The target is a DUF1801 domain-containing protein from Nocardioidaceae.

Target sequence: MAAGTTAPTGASVDDFVTRLVDPQQREDCRRLIALMSRISGHPPVMWGPSIIGFDTYHYRYESGREGDMCTLGFAPRNRDLAIYFVNGLSLYAHELENLGPHRAAKTCLYVRRLDGVDLDVLTRMLTHAYADITARHGQLGRAE

Starting minibinder sequence: DKAREEFLKILIKQIRENWLEEDGIMYLFAMQGIAVDPNSYIVKFKGKTFVVSKEELMEGVKQ

Structure prediction before any mutation:
Amino acid sequence: MAAGTTAPTGASVDDFVTRLVDPQQREDCRRLIALMSRISGHPPVMWGPSIIGFDTYHYRYESGREGDMCTLGFAPRNRDLAIYFVNGLSLYAHELENLGPHRAAKTCLYVRRLDGVDLDVLTRMLTHAYADITARHGQLGRAE
Amino acid sequence: DKAREEFLKILIKQIRENWLEEDGIMYLFAMQGIAVDPNSYIVKFKGKTFVVSKEELMEGVKQ
């Protein structure tokens, strides 16, 4: 594996999702893929063993560290879906109150099933996050 | 080394605060300029290069 593992793996997203044991998790992954593809305008791509990502952010830090990472991404876990908000979930405090069942950390949103989630609210959060992260890309990579 | 221990504490705090598992660790650490190898994380911190095994890091998180 290349140093950094911050490039697409080349693995098939469809194969990965098809092999998930839980049919409800497979359904939620496909729904989230459709949603995030529509928001970003990019197809799903595997990043690492389990991250399904959309679009590419290239970074170069003052340390000399550089590579690529997906702009939006999520990963199915054993009991939930991890949806990553690298710009920080504090921006979405109001939306989180109306989202439905979830757990929110600083940059990671966890939901057990999409069926209990207000998808219009989630769509607004992801749409803003994609635009915000994209606008900040040239500045985020300079933080180091 | 004191610098290494300080860095390890910072990483453990991020993992705990975000309830991360391995791929989430990879994602968020890569976005911070930390190199991700198959079994370790490699970073320059306070002028030194540190290698922290994934096993060592996860043991620290369990504590």

Every structure and outcome here is a computed prediction, not a laboratory measurement.

The first candidate carries K44D, in the binder's second strand, where Lys44 has no steady contact with the target. Is the mutation predicted to be beneficial, detrimental or neutral?

Beneficial, and it is carried forward. Asp44 rests against target Ser63. With target Arg65 nearby, a negative side chain probably suits this spot better than a positive one.

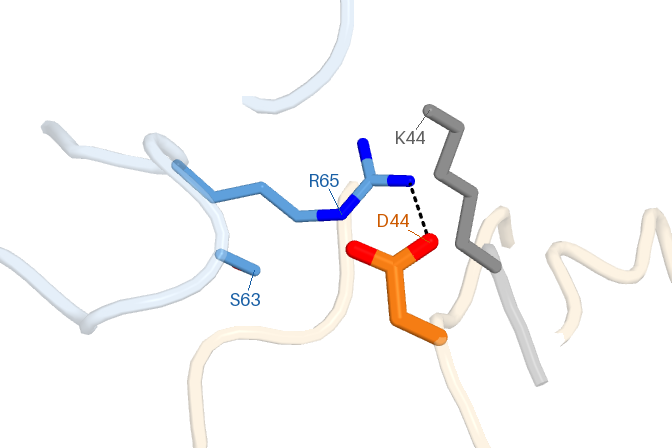
K44D beside target Ser63 and Arg65, with the old side chain in gray, the new one in orange and target residues in blue. Throughout, dashed lines are the polar contacts of just the one model drawn; the text goes by what most predictions agree on, which may be fewer bonds.

Binder Asp37, in the first strand, only grazes target Ala3 and Gly4. Is D37T expected to hold the target more firmly than the best design so far does?

Yes, more firmly in the prediction, and the mutation is kept. Thr37 merely brushes target Gly4, so its own contacts explain little. Elsewhere, binder Asp44 gains a hydrogen bond to target Ser63, which suggests an indirect benefit.

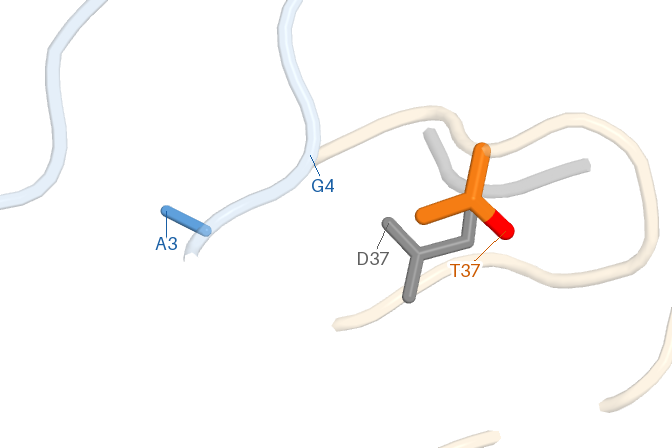
D37T near target Ala3 and Gly4.

W19Y and Y27V come together. Binder Trp19, in a loop, lies against target Arg103, Ala104, Ala105 and Tyr110, and its backbone hydrogen-bonds to Arg77 and Tyr110. Binder Tyr27, in the second helix, sits among target Ile51, Met69, Cys70, Gly73, Tyr84 and Val86, hydrogen-bonding to the backbone of Cys70, Thr71 and Gly73. Does this candidate at least match the best design so far?

No, it is predicted to fall far short. It has no reliable modelled position on the target. Both replacements are smaller and could leave packing unfilled, but their separate effects are unknown.

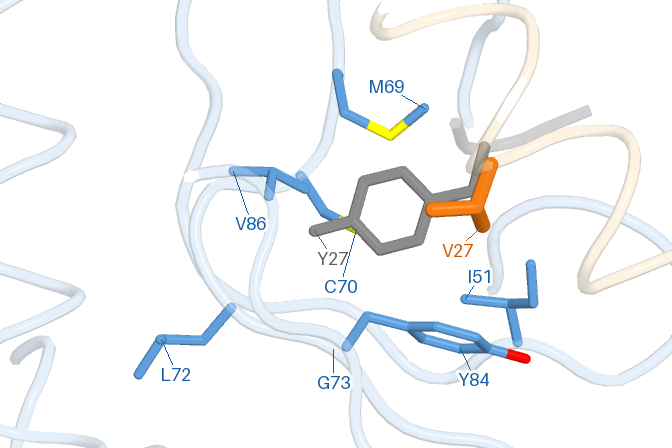
Y27V among target Ile51, Met69, Cys70, Leu72, Gly73, Tyr84 and Val86.

Binder Asp44 now touches and hydrogen-bonds to target Ser63 and forms a salt bridge with target Arg65. How does D44H alter recognition of the target?

Predicted recognition worsens, so aspartate stays. His44 makes no lasting contact, and binder Met26 loses its packing against target Thr6. Neither histidine nor the original lysine offers a negative charge to the arginine, which likely explains why both trail aspartate.

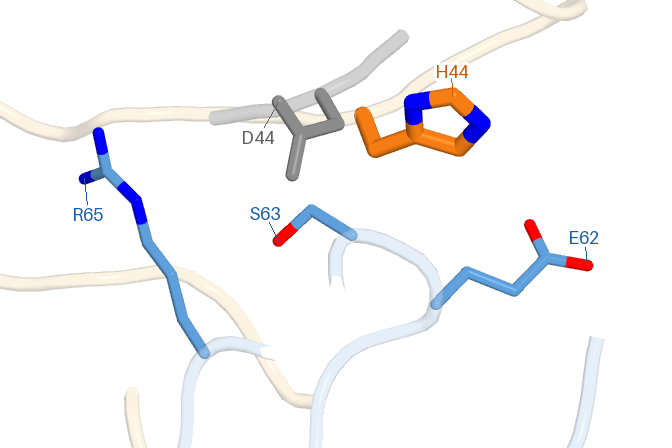
D44H beside target Glu62, Ser63 and Arg65.

Binder Asp23, in the second helix, lies against target Pro49 and Ile51 and hydrogen-bonds to both the side chain and backbone of Ser50. Should a D23W candidate bind better or worse than the best design so far?

Worse; predicted binding drops sharply, and Asp23 remains. No trustworthy bound arrangement emerges. Tryptophan cannot accept hydrogen bonds as a carboxylate does, and it may be too bulky to sit against this target loop.

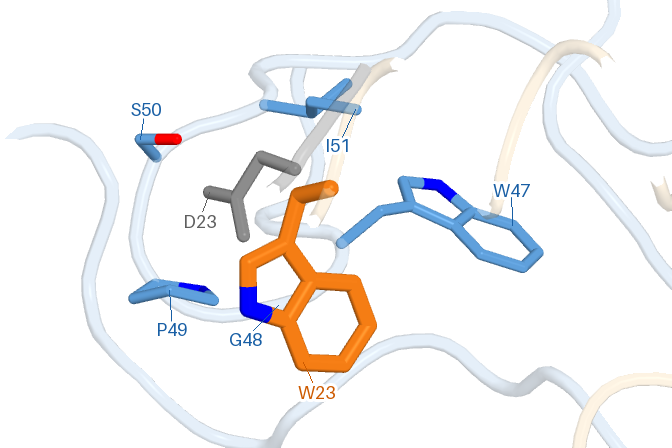
D23W next to target Trp47, Gly48, Pro49, Ser50 and Ile51.

Next along the binder's helix, Gly24 makes only faint contact with target Ile51 and Tyr84. What is the predicted binding outcome of G24S?

A large reduction, so glycine stays. The candidate cannot be placed on the target with confidence. Glycine has no side chain, and the helix may pass so close to the target here that even serine is too large.

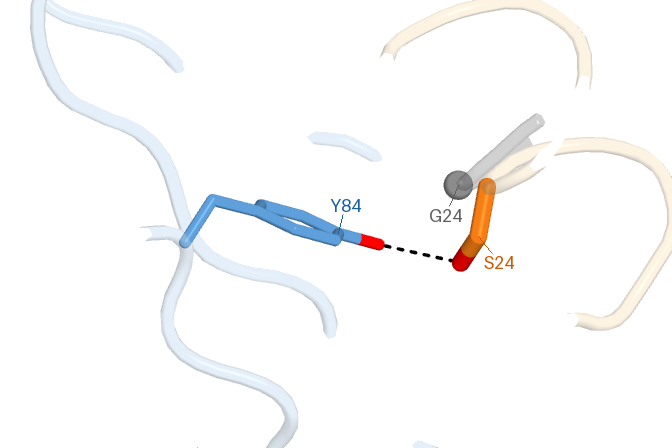
G24S near target Tyr84.

Y27F removes the hydroxyl from binder Tyr27, which hydrogen-bonds to the backbone of target Cys70, Thr71 and Gly73 from within a largely hydrophobic pocket. Which describes the predicted effect: beneficial, detrimental or neutral?

Detrimental, and tyrosine is retained. Phe27 still meets target Met69, Tyr84 and Val86, but loses the hydrogen bonds and the packing against Ile51, Cys70 and Gly73. Binder Asn18 also loses contact with target Thr107 and Cys108. The hydroxyl appears to anchor the ring by pairing with backbone groups in the pocket.

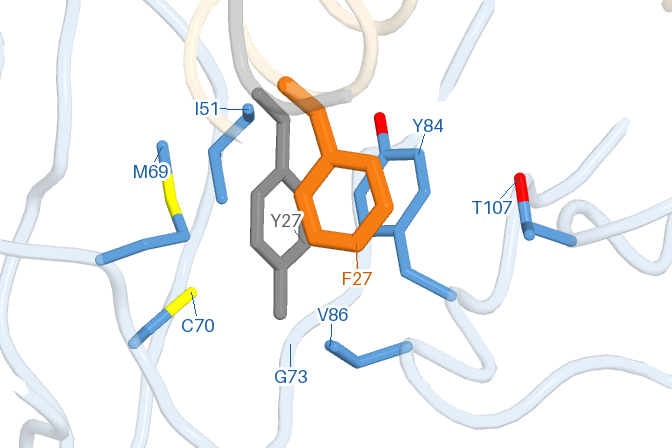
Y27F among target Ile51, Met69, Cys70, Gly73, Tyr84, Val86 and Thr107.

Binder Leu28, also in the second helix, leans on target Val86 and Thr107. Does L28F leave the target bound more firmly than the best design so far does?

No, less firmly by the prediction, and it is set aside. Phe28 only skims target Thr107 and Cys108. Binder Asn18 loses its packing with target Cys108, as does binder Met26 with target Gly48 and Met69. The larger, rigid ring probably fits poorly and nudges its neighbours out of place.

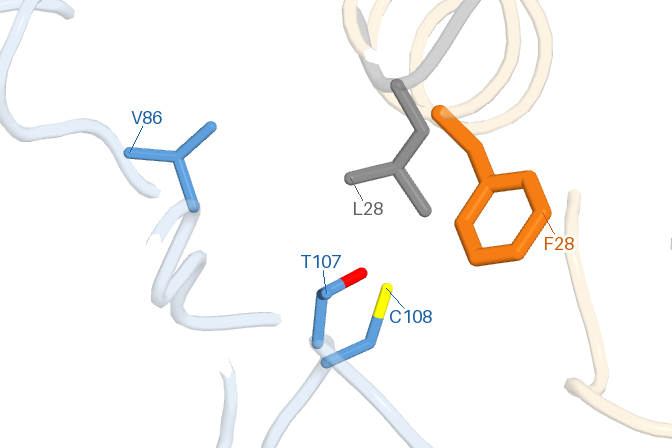
L28F beside target Val86, Thr107 and Cys108.

Y27M is paired with A35D. Binder Tyr27 fills the pocket around target Met69 and Tyr84, while binder Ala35, in the first strand, contacts target Gly4 and Arg65. If the bar is the best design so far, does this candidate clear it?

No, it is predicted to miss by a wide margin, with no dependable bound structure. Methionine lacks tyrosine's ring and hydroxyl, a plausible cost given the other replacements at this position. Aspartate also adds size and charge at position 35, however, so neither mutation can take the blame alone.

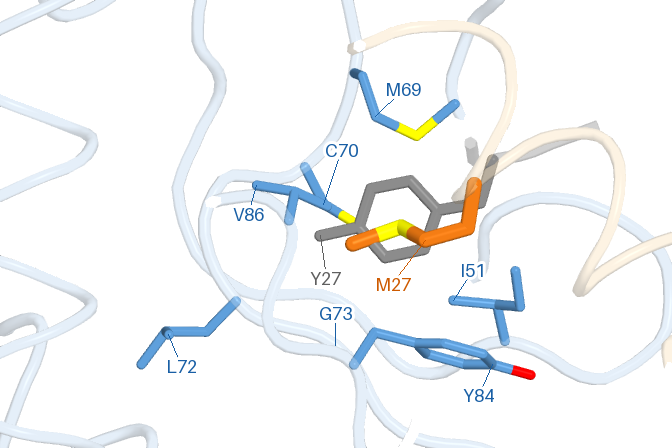
Y27M among target Ile51, Met69, Cys70, Leu72, Gly73, Tyr84 and Val86.

Another candidate combines N18Q and E21D. Binder Asn18, in the first helix, touches target Ala105 and Cys108 and hydrogen-bonds to Lys106, Thr107 and, through its own backbone, Tyr110. Binder Glu21, in the following loop, forms a salt bridge with target Arg77. How does the pair change recognition?

Predicted recognition improves, and both mutations are carried forward. Gln18 keeps the hydrogen bonds and the contact with target Ala105, and packs against Lys106 in place of Cys108. Asp21 gives up the salt bridge and just grazes target Arg77 and Tyr84, while binder Leu28 loses contact with target Val86. Glutamine's longer reach may suit the target loop, but neither mutation is tested alone.

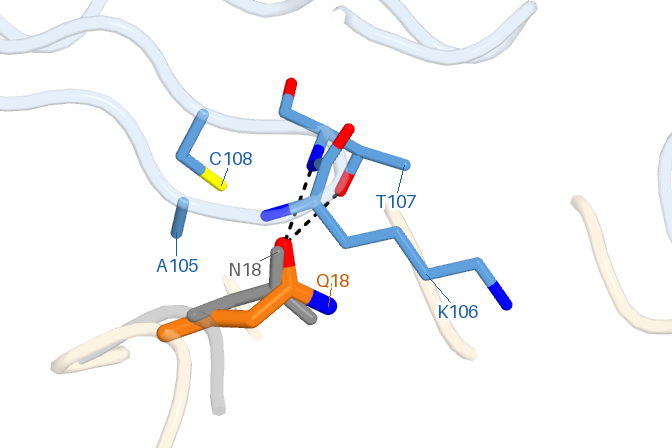
N18Q against target Ala105, Lys106, Thr107 and Cys108.

Binder Gly24 now lightly brushes only target Tyr84. Would a G24Y candidate be expected to bind better or worse than the best design so far?

Much worse; predicted binding falls steeply, and the mutation is dropped. No convincing complex is modelled. Since small serine and large tyrosine both fare badly, the likeliest reading is that there is no room for a side chain here.

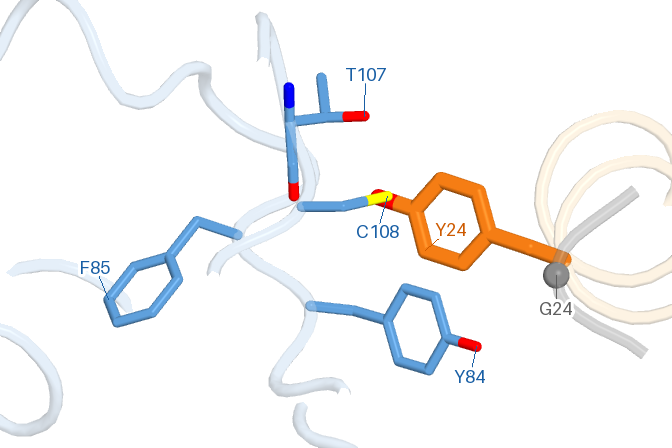
G24Y laid onto the earlier design's pose, with target Tyr84, Phe85, Thr107 and Cys108.

Binder Phe7, in the first helix, has no consistent contact with the target. What does F7L do to predicted binding?

There is no meaningful shift, and Phe7 stays. Leu7 makes no steady contact either, so exchanging one hydrophobic residue for another presumably leaves the interface undisturbed.

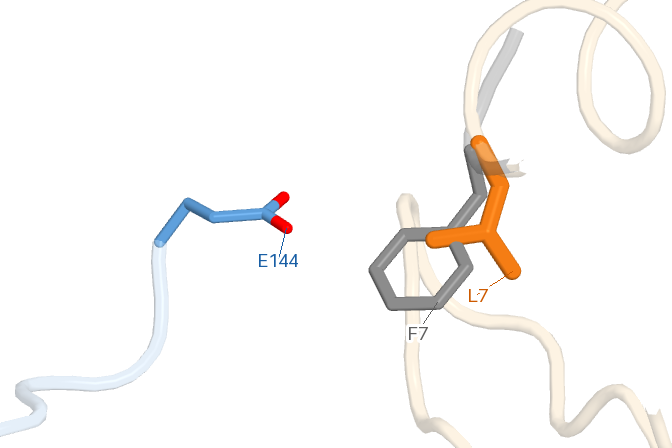
F7L shown with target Glu144.

Binder Ile42, in the second strand, makes glancing contact with target Ala2 and Arg65. Is I42D beneficial, detrimental or neutral in the prediction?

Detrimental, so isoleucine remains. Asp42 hardly reaches target Arg65 and forms no salt bridge. Binder Leu28 gains packing with target Tyr84, while binder Met26 loses it with target Thr6. These contacts give no clear explanation, though aspartate generally supports a strand less well than isoleucine does.

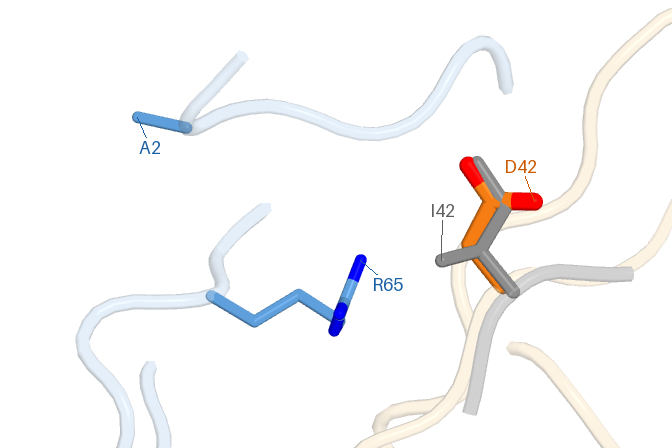
I42D near target Ala2 and Arg65.

Binder Leu28 now packs only against target Thr107. With L28V, is the target held more firmly than by the best design so far?

Yes, the predicted hold is firmer, and valine is kept. Val28 settles against target Tyr84 instead, and the backbone of binder Val36 gains a hydrogen bond to target Thr5. Taken with the phenylalanine result, this suggests that a compact hydrophobic side chain lets the helix seat better.

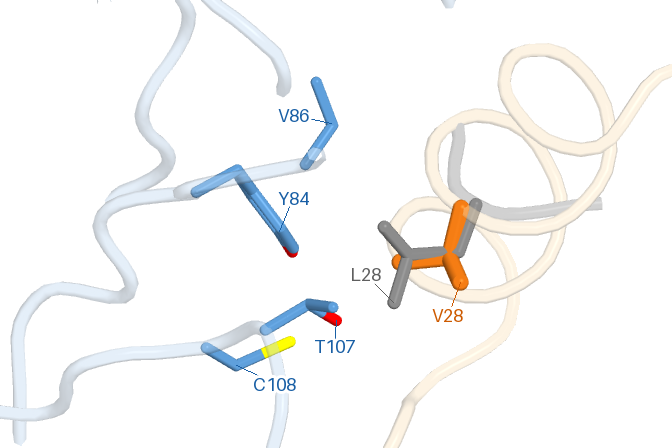
L28V beside target Tyr84, Val86, Thr107 and Cys108.

Binder Ala30, in the second helix, rests on target Tyr59. Is an A30F candidate at least as good as the best design so far?

No, it falls far short in the prediction, and alanine stays. Phe30 contacts target Tyr57, Tyr61, Gly67, Asp68 and Met69, and its backbone hydrogen-bonds to Tyr61. Yet binder Gln18 loses its packing with target Lys106 and its hydrogen bonds to Thr107. The ring may shift the binder, gaining local contacts at the expense of more valuable ones elsewhere.

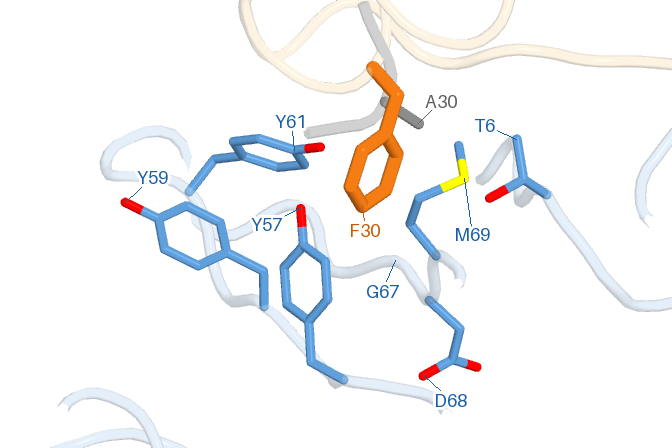
A30F among target Thr6, Tyr57, Tyr59, Tyr61, Gly67, Asp68 and Met69.

Binder Gln32, at the end of the second helix, grazes target Tyr61, and binder Gly33, in the next loop, brushes target Tyr59, Tyr61 and Arg65. How do Q32I and G33I together affect recognition?

Predicted recognition worsens greatly, and neither is kept. The binder's placement becomes uncertain. Branched isoleucines may crowd the target or hinder the turn out of the helix, where glycine's flexibility could matter, but the two effects cannot be separated.

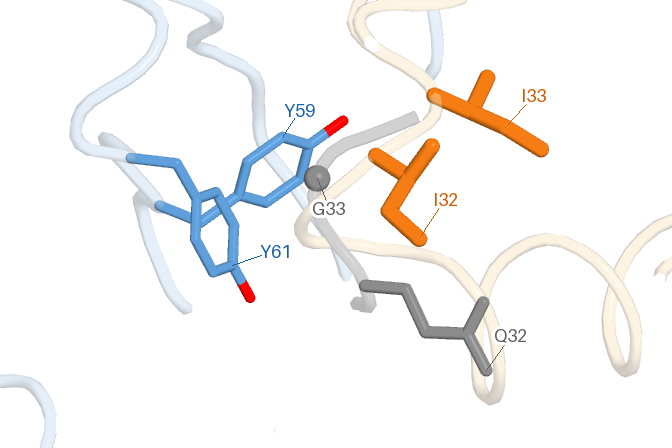
Q32I and G33I laid onto the earlier design's pose, with target Tyr59 and Tyr61.

The best design overall carries N18Q, E21D, L28V, D37T and K44D. It ranks far above the start, and its interface is predicted with confidence.

Final sequence: DKAREEFLKILIKQIREQWLDEDGIMYVFAMQGIAVTPNSYIVDFKGKTFVVSKEELMEGVKQ

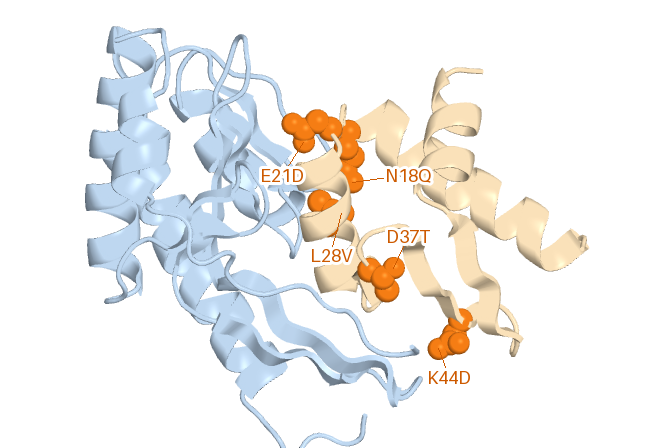
The whole final complex, with the target in pale blue, the binder in pale orange and side chains that differ from the start as orange spheres.

The predictions favor a binder built around its second helix. Tyr27 there supplies a ring for the pocket lined by target Ile51, Met69, Tyr84 and Val86, and a hydroxyl for the backbone within it. Binder Asp23 offers a small hydrogen-bond acceptor to target Ser50. Binder Met26 and Met31, neither of them varied, add hydrophobic packing around target Met69. Among these residues, small is favored: glycine at 24, valine at 28 and alanine at 30.

On one flank, binder Gln18 hydrogen-bonds to target Thr107, and binder Trp19 lays a broad ring against target Arg103 to Ala105 and Tyr110, though both positions are varied only alongside another mutation. On the other, the predictions favor aspartate at binder position 44, facing target Ser63 and Arg65, with isoleucine at 42 and threonine at 37, while the backbone of binder Val36 pairs with target Thr5.

The predictions argue against adding bulk at binder positions 23, 24, 28 or 30, removing the Tyr27 hydroxyl or the Asp44 charge, putting aspartate at 42, and placing isoleucine at both 32 and 33. Against this target, a residue that makes little contact is not always an opening for a larger one.